# Side-chain substitutions in a minibinder against a bacterial UPF0235 protein

Target, the bacterial UPF0235 protein SAMN05421795_102169: MSGMKKGALADLAQPGTRLEVRVTPKASRNAVTPPDETGTIRVQVTVMPEDGKANAAVTKLLAKALGVAPGRLRLIRGQTARDKLFEIE

Starting binder, 85 residues: SEEEEEEEAIEKSAEFYRELLRDFKEDYDDPEEFFKDARVFIDLFALDYRIAKGGRVSEEEEERLRRKLEAVAEEVLRELEEELQ

Structure prediction before any mutation:
Amino acid sequence: MSGMKKGALADLAQPGTRLEVRVTPKASRNAVTPPDETGTIRVQVTVMPEDGKANAAVTKLLAKALGVAPGRLRLIRGQTARDKLFEIE
Amino acid sequence: SEEEEEEEAIEKSAEFYRELLRDFKEDYDDPEEFFKDARVFIDLFALDYRIAKGGRVSEEEEERLRRKLEAVAEEVLRELEEELQ
């Protein structure tokens, strides 16, 4: 199954909303999975964690799934971790 | 050399940024909005670059990276403007 369509998570895009994200690097494809019962959005990225691309790659995919401009997403926790916290502005 | 390694790392970051922006601009009708959002990613790229280097990035090296990323953003902005003519 291909990655998530643009705007598929748009109902989560309320200003002030905080999104818990679990990142899987080195995946076979880029993908965003809707939140599970814990509320965590899973994001797969093909980039290697050591290549210095993870935060940018995740932010791009998440913005597309939410249907928001990337400047509205702020990475507030987990800059070096797979568990990341974003806030929608 | 160390200078060659830094330049290679900066070029790798810039190429990834260029690819991201070229995909990204397809969602924009307004070049000024595109450019504003493109510049937001420069901070994320600088963060990712520092992480990849284990935090060992001088102020001078980061400035060179940011200058290169700004130039890429201007390049892709011009591409978008031409497409919208």

The binder meets the target with two helices. From helix 1, Phe16, Leu20 and Phe24 rest against a surface that includes target Lys53, Ala56, Lys60 and Pro70, while Asp23 and Asp27 form salt bridges with target lysines. From helix 2, Val40, Phe41, Leu44 and Phe45 cover target Ala56, Thr59, Lys60, Pro70 and Gly71. Binder Asp48 hydrogen-bonds to target Asn55 and the nearby backbone.

All structures and outcomes here come from computation, and none reflects a measured affinity. Each trial makes substitutions in the running best binder and is compared with it.

## Trial 1: Val40→Leu/Asp48→Gln

Predicted affinity decreases sharply. Beforehand, Val40 touches target Gly71, and Asp48 hydrogen-bonds to target Asn55 and Ala56. The variant cannot be placed reliably on the target, so its contacts are unknown. Both side chains grow and may no longer fit, but their effects cannot be separated.

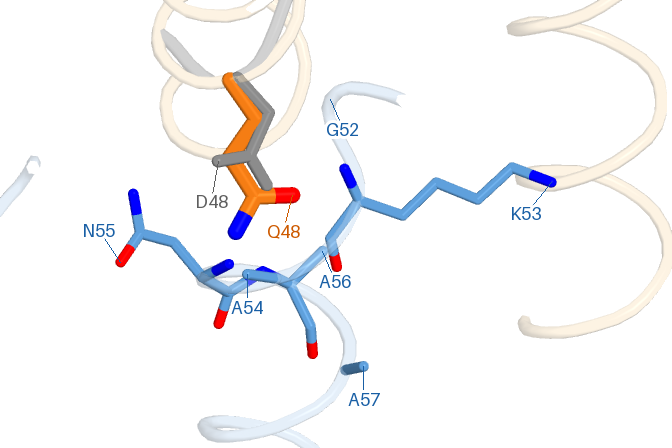
Asp48→Gln overlaid on the earlier pose near target Gly52 to Ala57, with the old side chain gray, the new one orange and target residues blue. These views use one predicted model apiece and draw its polar contacts as dashes; only those that persist from model to model count as bonds in the text.

## Trial 2: Phe45→Tyr

This variant is predicted to bind worse. Either ring lies against target Ala56, and binder Asp48 even gains a hydrogen bond to the backbone of target Ala54. The contacts do not explain the loss, though the added hydroxyl may be awkward to accommodate.

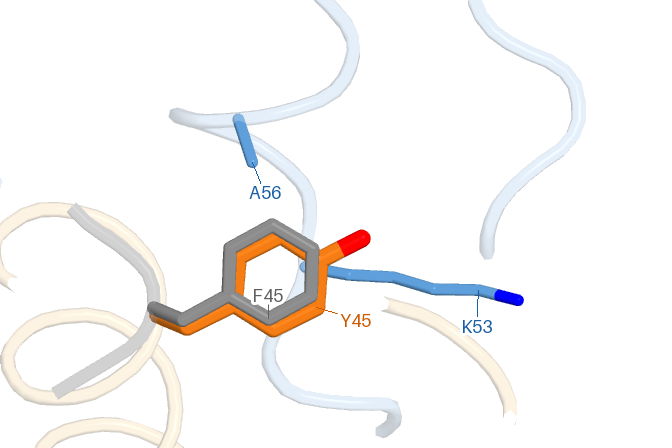
Phe45→Tyr beside target Lys53 and Ala56.

## Trial 3: Glu6→Ile/Tyr17→Leu

The modelled interaction gets stronger, and both substitutions enter the running best. Neither helix 1 position keeps a contact with the target, before or after. Elsewhere, binder Leu44 gains target Ala56, and binder Phe41 loses target Thr59. An adjustment within the binder's fold is plausible, but neither substitution can be credited alone.

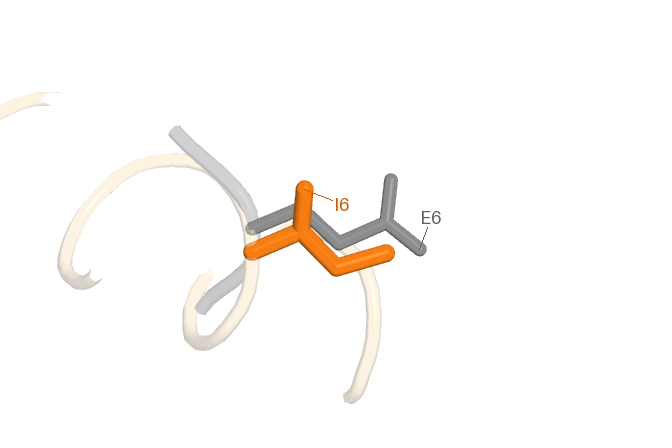
Glu6→Ile, with no target residue near enough to draw.

## Trial 4: Lys36→Arg

Arginine is predicted to boost binding and is carried forward. This helix 2 position keeps its positive charge, and neither side chain engages the target consistently. The only contact change is that binder Phe16 leaves target Val47, which does not account for the gain.

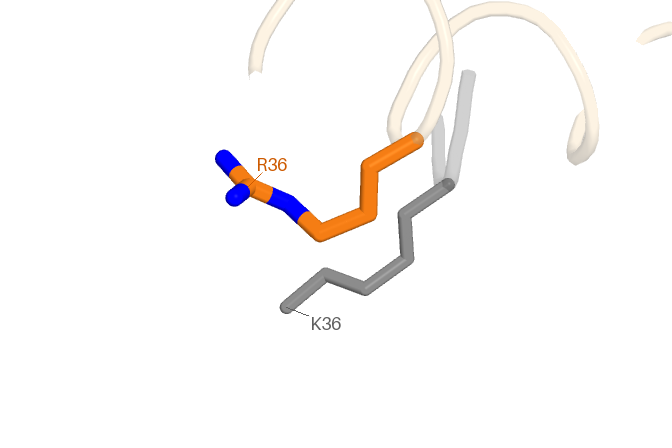
Lys36→Arg, with no target residue in drawing range.

## Trial 5: Phe35→Leu

The substitution is predicted to be harmful. Neither residue makes lasting contact with the target, yet binder Val40 loses target Pro70 and binder Phe45 loses target Lys53. The larger ring may help hold helix 2 where those side chains can reach their partners.

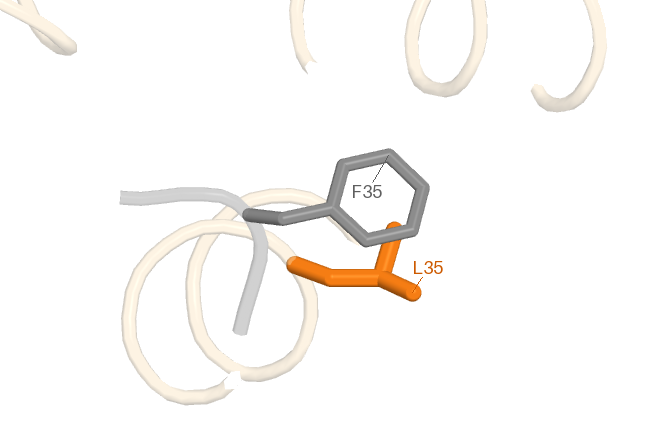
Phe35→Leu, with no target residue close enough to show.

## Trial 6: Leu44→Ile

Predicted affinity increases, so Ile44 joins the running best. Leucine touches target Ala56 and Thr59, and isoleucine keeps both while adding Asn55. The two are equal in size, but isoleucine branches nearer the backbone, which may suit this face of the target helix.

Binder Phe41 also gains target Ala56 and Thr59, and binder Asp27 forms a salt bridge with target Lys64. In exchange, binder Asp23 and Asp48 give up some contacts, including Asp48's hydrogen bond to the backbone of target Asn55.

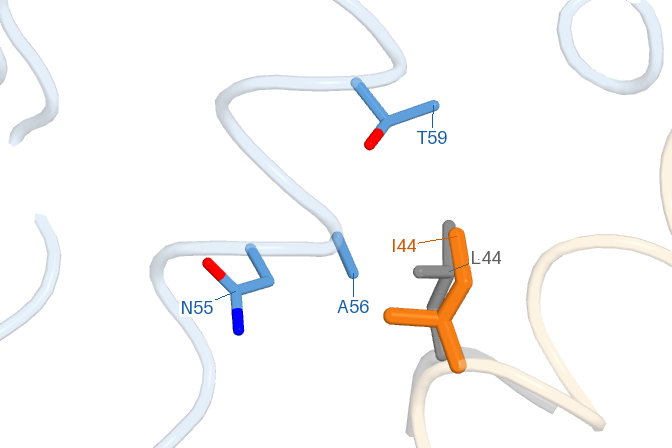
Leu44→Ile with target Asn55, Ala56 and Thr59.

## Trial 7: Lys12→Leu/Phe16→Leu

Together these are predicted to diminish binding. Position 12 has no stable partner on the target either way. Phe16 lies against target Asp51 and Lys53, whereas Leu16 meets Glu50 and Lys53.

Helix 1 gains contacts, including a salt bridge from Glu19 to target Lys53. However, binder Leu20 leaves target Ala56 and Lys60, and binder Asp23 loses its salt bridge. That looks like a poor exchange, though either substitution could cause it.

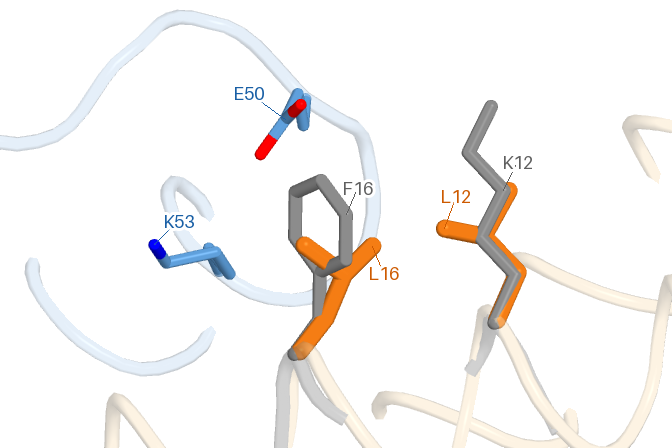
Phe16→Leu and Lys12→Leu, with the old binder overlaid on the new pose and target Glu50 and Lys53 drawn.

## Trial 8: Val40→Met

The modelled interaction gets much weaker. Valine sits against target Pro70 and Gly71, while methionine retains only Gly71. Glycine lets a partner approach the backbone closely, so a short, branched side chain probably fits here better than a long, flexible one.

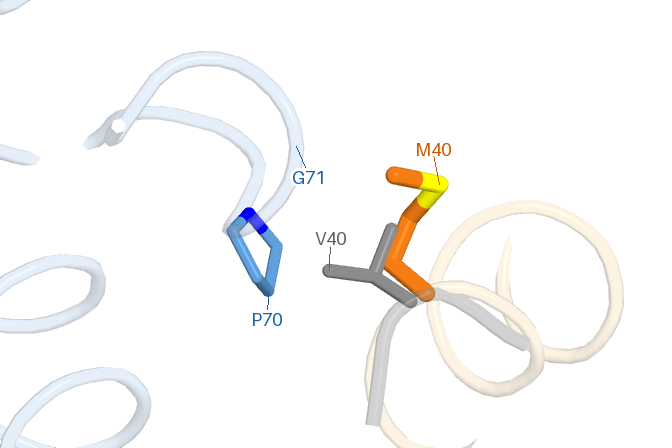
Val40→Met next to target Pro70 and Gly71.

## Trial 9: Phe41→Val/Phe45→Val

The pair is predicted to bind far worse. Phe41 spans target Ala56, Thr59, Lys60 and Pro70, of which Val41 reaches only Pro70. Binder position 45 goes from covering target Lys53 and Ala56 to grazing Ala56, and the binder moves on the target. Lost hydrophobic coverage is the likely cause, and new backbone hydrogen bonds from binder Asp48 do not appear to make up for it.

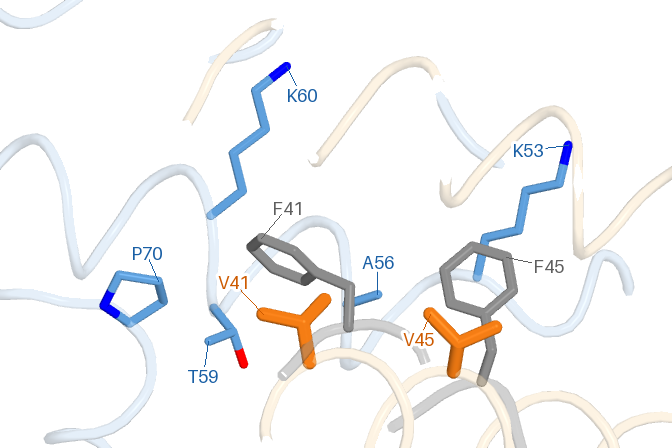
Phe41→Val and Phe45→Val with target Lys53, Ala56, Thr59, Lys60 and Pro70.

## Trial 10: Asp48→Thr

Predicted affinity decreases steeply. In the running best, Asp48 hydrogen-bonds to target Asn55 and Gln79. Threonine keeps a bond to Asn55 and touches target Asp51 and Gly52, but drops Gln79. The carboxylate's two oxygens may link the target's helix and loop in a way that a hydroxyl cannot.

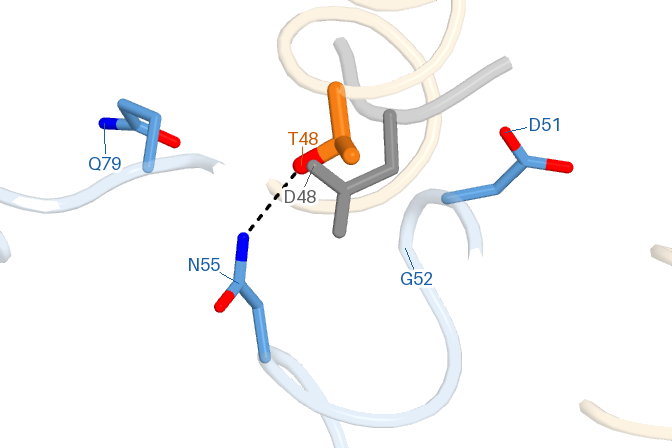
Asp48→Thr among target Asp51, Gly52, Asn55 and Gln79.

## Trial 11: Phe24→Leu/Val40→Thr

This combination is predicted to be harmless, but brings no gain and is not kept. Leu24 retains target Lys60 and loses Pro70. Thr40 touches target Pro70 and Gly71 just as valine does. Since threonine has nearly valine's outline, shape may matter more than strict hydrophobicity at position 40, although the two substitutions could offset each other.

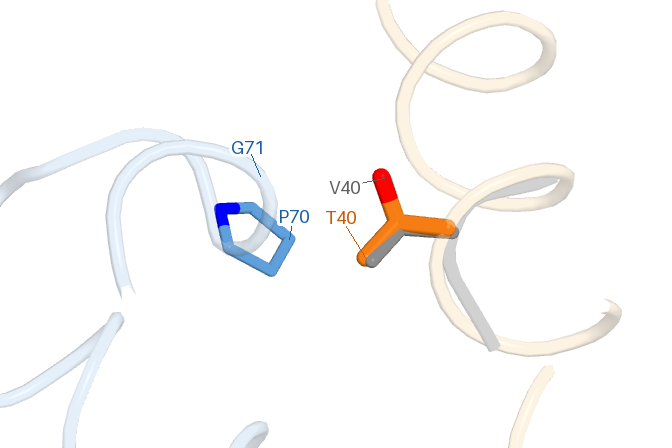
Val40→Thr against target Pro70 and Gly71.

## Trial 12: Leu47→Asp

Predicted binding is about the same, and the running best keeps leucine. Leu47 leans on target Gln79, which aspartate only brushes. This hydrophobic contact with a polar loop residue seems to contribute little.

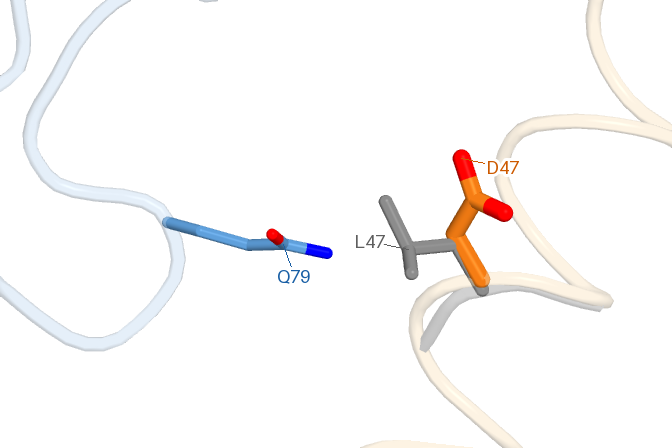
Leu47→Asp near target Gln79.

## Trial 13: Asp23→Trp

Tryptophan is predicted to diminish binding. It trades aspartate's salt bridge with target Lys60 for contacts with target Asn30, Ala57 and Leu61. Among other rearrangements, binder Leu20 loses target Lys60 and binder Phe24 loses target Pro70. The bulky ring reaches new surface, apparently at the expense of more useful interactions.

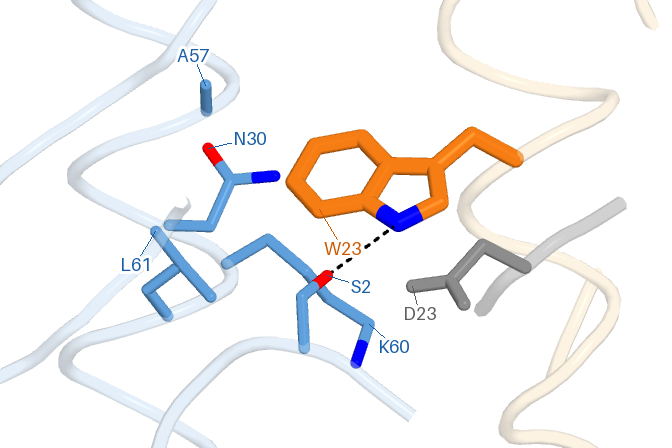
Asp23→Trp with target Ser2, Asn30, Ala57, Lys60 and Leu61.

## Trial 14: Phe16→Trp/Asp48→Asn

The modelled interaction becomes far weaker. Trp16 keeps target Lys53 but loses Asp51. Asn48 hydrogen-bonds to the backbone of target Gly52 in place of Asn55 and Gln79. Asparagine is close to aspartate in size, so the result fits a need for the carboxylate, but the tryptophan may share the blame.

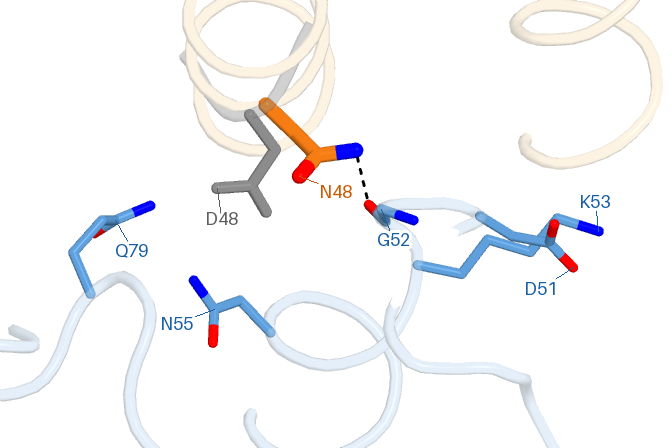
Asp48→Asn with target Asp51, Gly52, Lys53, Asn55 and Gln79.

## Trial 15: Phe45→Asp

Predicted affinity hardly changes, and Phe45 stays. The ring contacts target Lys53 and Ala56, while aspartate only skims Ala56. The ring therefore seems dispensable, which suggests that tyrosine's problem is extra size more than polarity. It also points to Phe41→Val as the likelier cause of the loss in trial 9, though neither valine is tested alone.

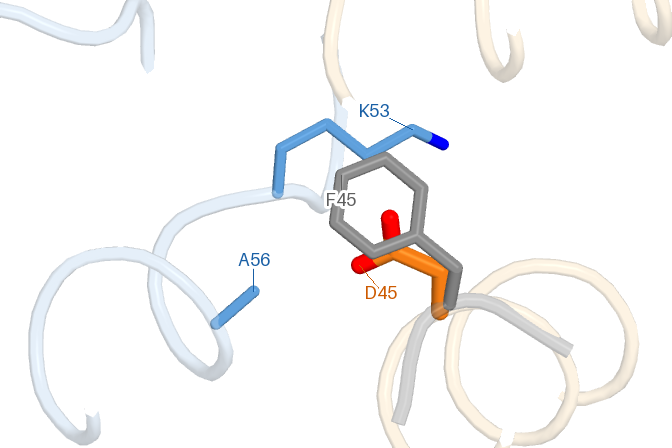
Phe45→Asp beside target Lys53 and Ala56.

## Trial 16: Leu20→Ala

Alanine is predicted to be very harmful. Leucine reaches target Ala56 and Lys60, but alanine touches only Lys60, and the binder settles differently. Binder Phe16 and Phe24 find new contacts, while Asp37 and Val40 lose target Pro70 and binder Phe41 loses target Ala56. Leucine's bulk probably helps seat both helices.

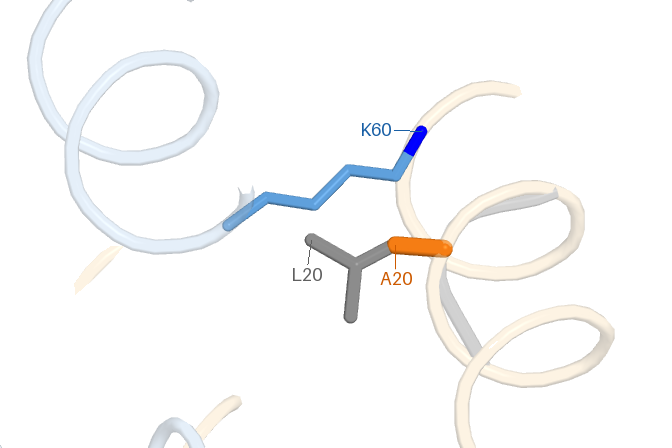
Leu20→Ala near target Lys60, with the old binder overlaid on the new pose.

## The final design: Glu6→Ile/Tyr17→Leu/Lys36→Arg/Leu44→Ile

The overall best is the design from trial 6: SEEEEIEEAIEKSAEFLRELLRDFKEDYDDPEEFFRDARVFIDIFALDYRIAKGGRVSEEEEERLRRKLEAVAEEVLRELEEELQ

It is predicted to bind far better than the start, and its interface is modelled with confidence. Of its substituted residues, only Ile44 steadily contacts the target.

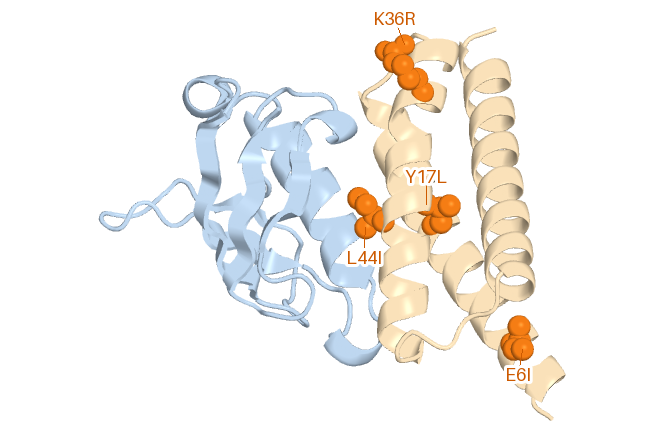
The final complex, with the target pale blue, the binder pale orange and side chains that differ from the start as orange spheres.

## What this target wants from a binder

The predictions favor hydrophobic coverage of target Ala56, Thr59, Lys60 and Pro70. On the binder, that means leucine's bulk at 20, isoleucine over leucine at 44, and probably a large ring at 41. Position 40 appears to need a compact, branched side chain against target Pro70 and Gly71.

Among polar contacts, they favor binder Asp48 linking target Asn55 and Gln79, and binder Asp23 paired with target Lys60. Binder positions 45 and 47 each tolerate aspartate. Residues outside the interface matter too: the predictions prefer Ile6 and Leu17 as a pair, Arg36, and keeping Phe35.

The binder changes to avoid, by the same predictions, are shrinking Leu20, shrinking Phe41 and Phe45 together, lengthening Val40, replacing Asp48, and placing tryptophan at 23 or tyrosine at 45. Keeping Phe16 is also prudent, although its replacements are tested only alongside other substitutions.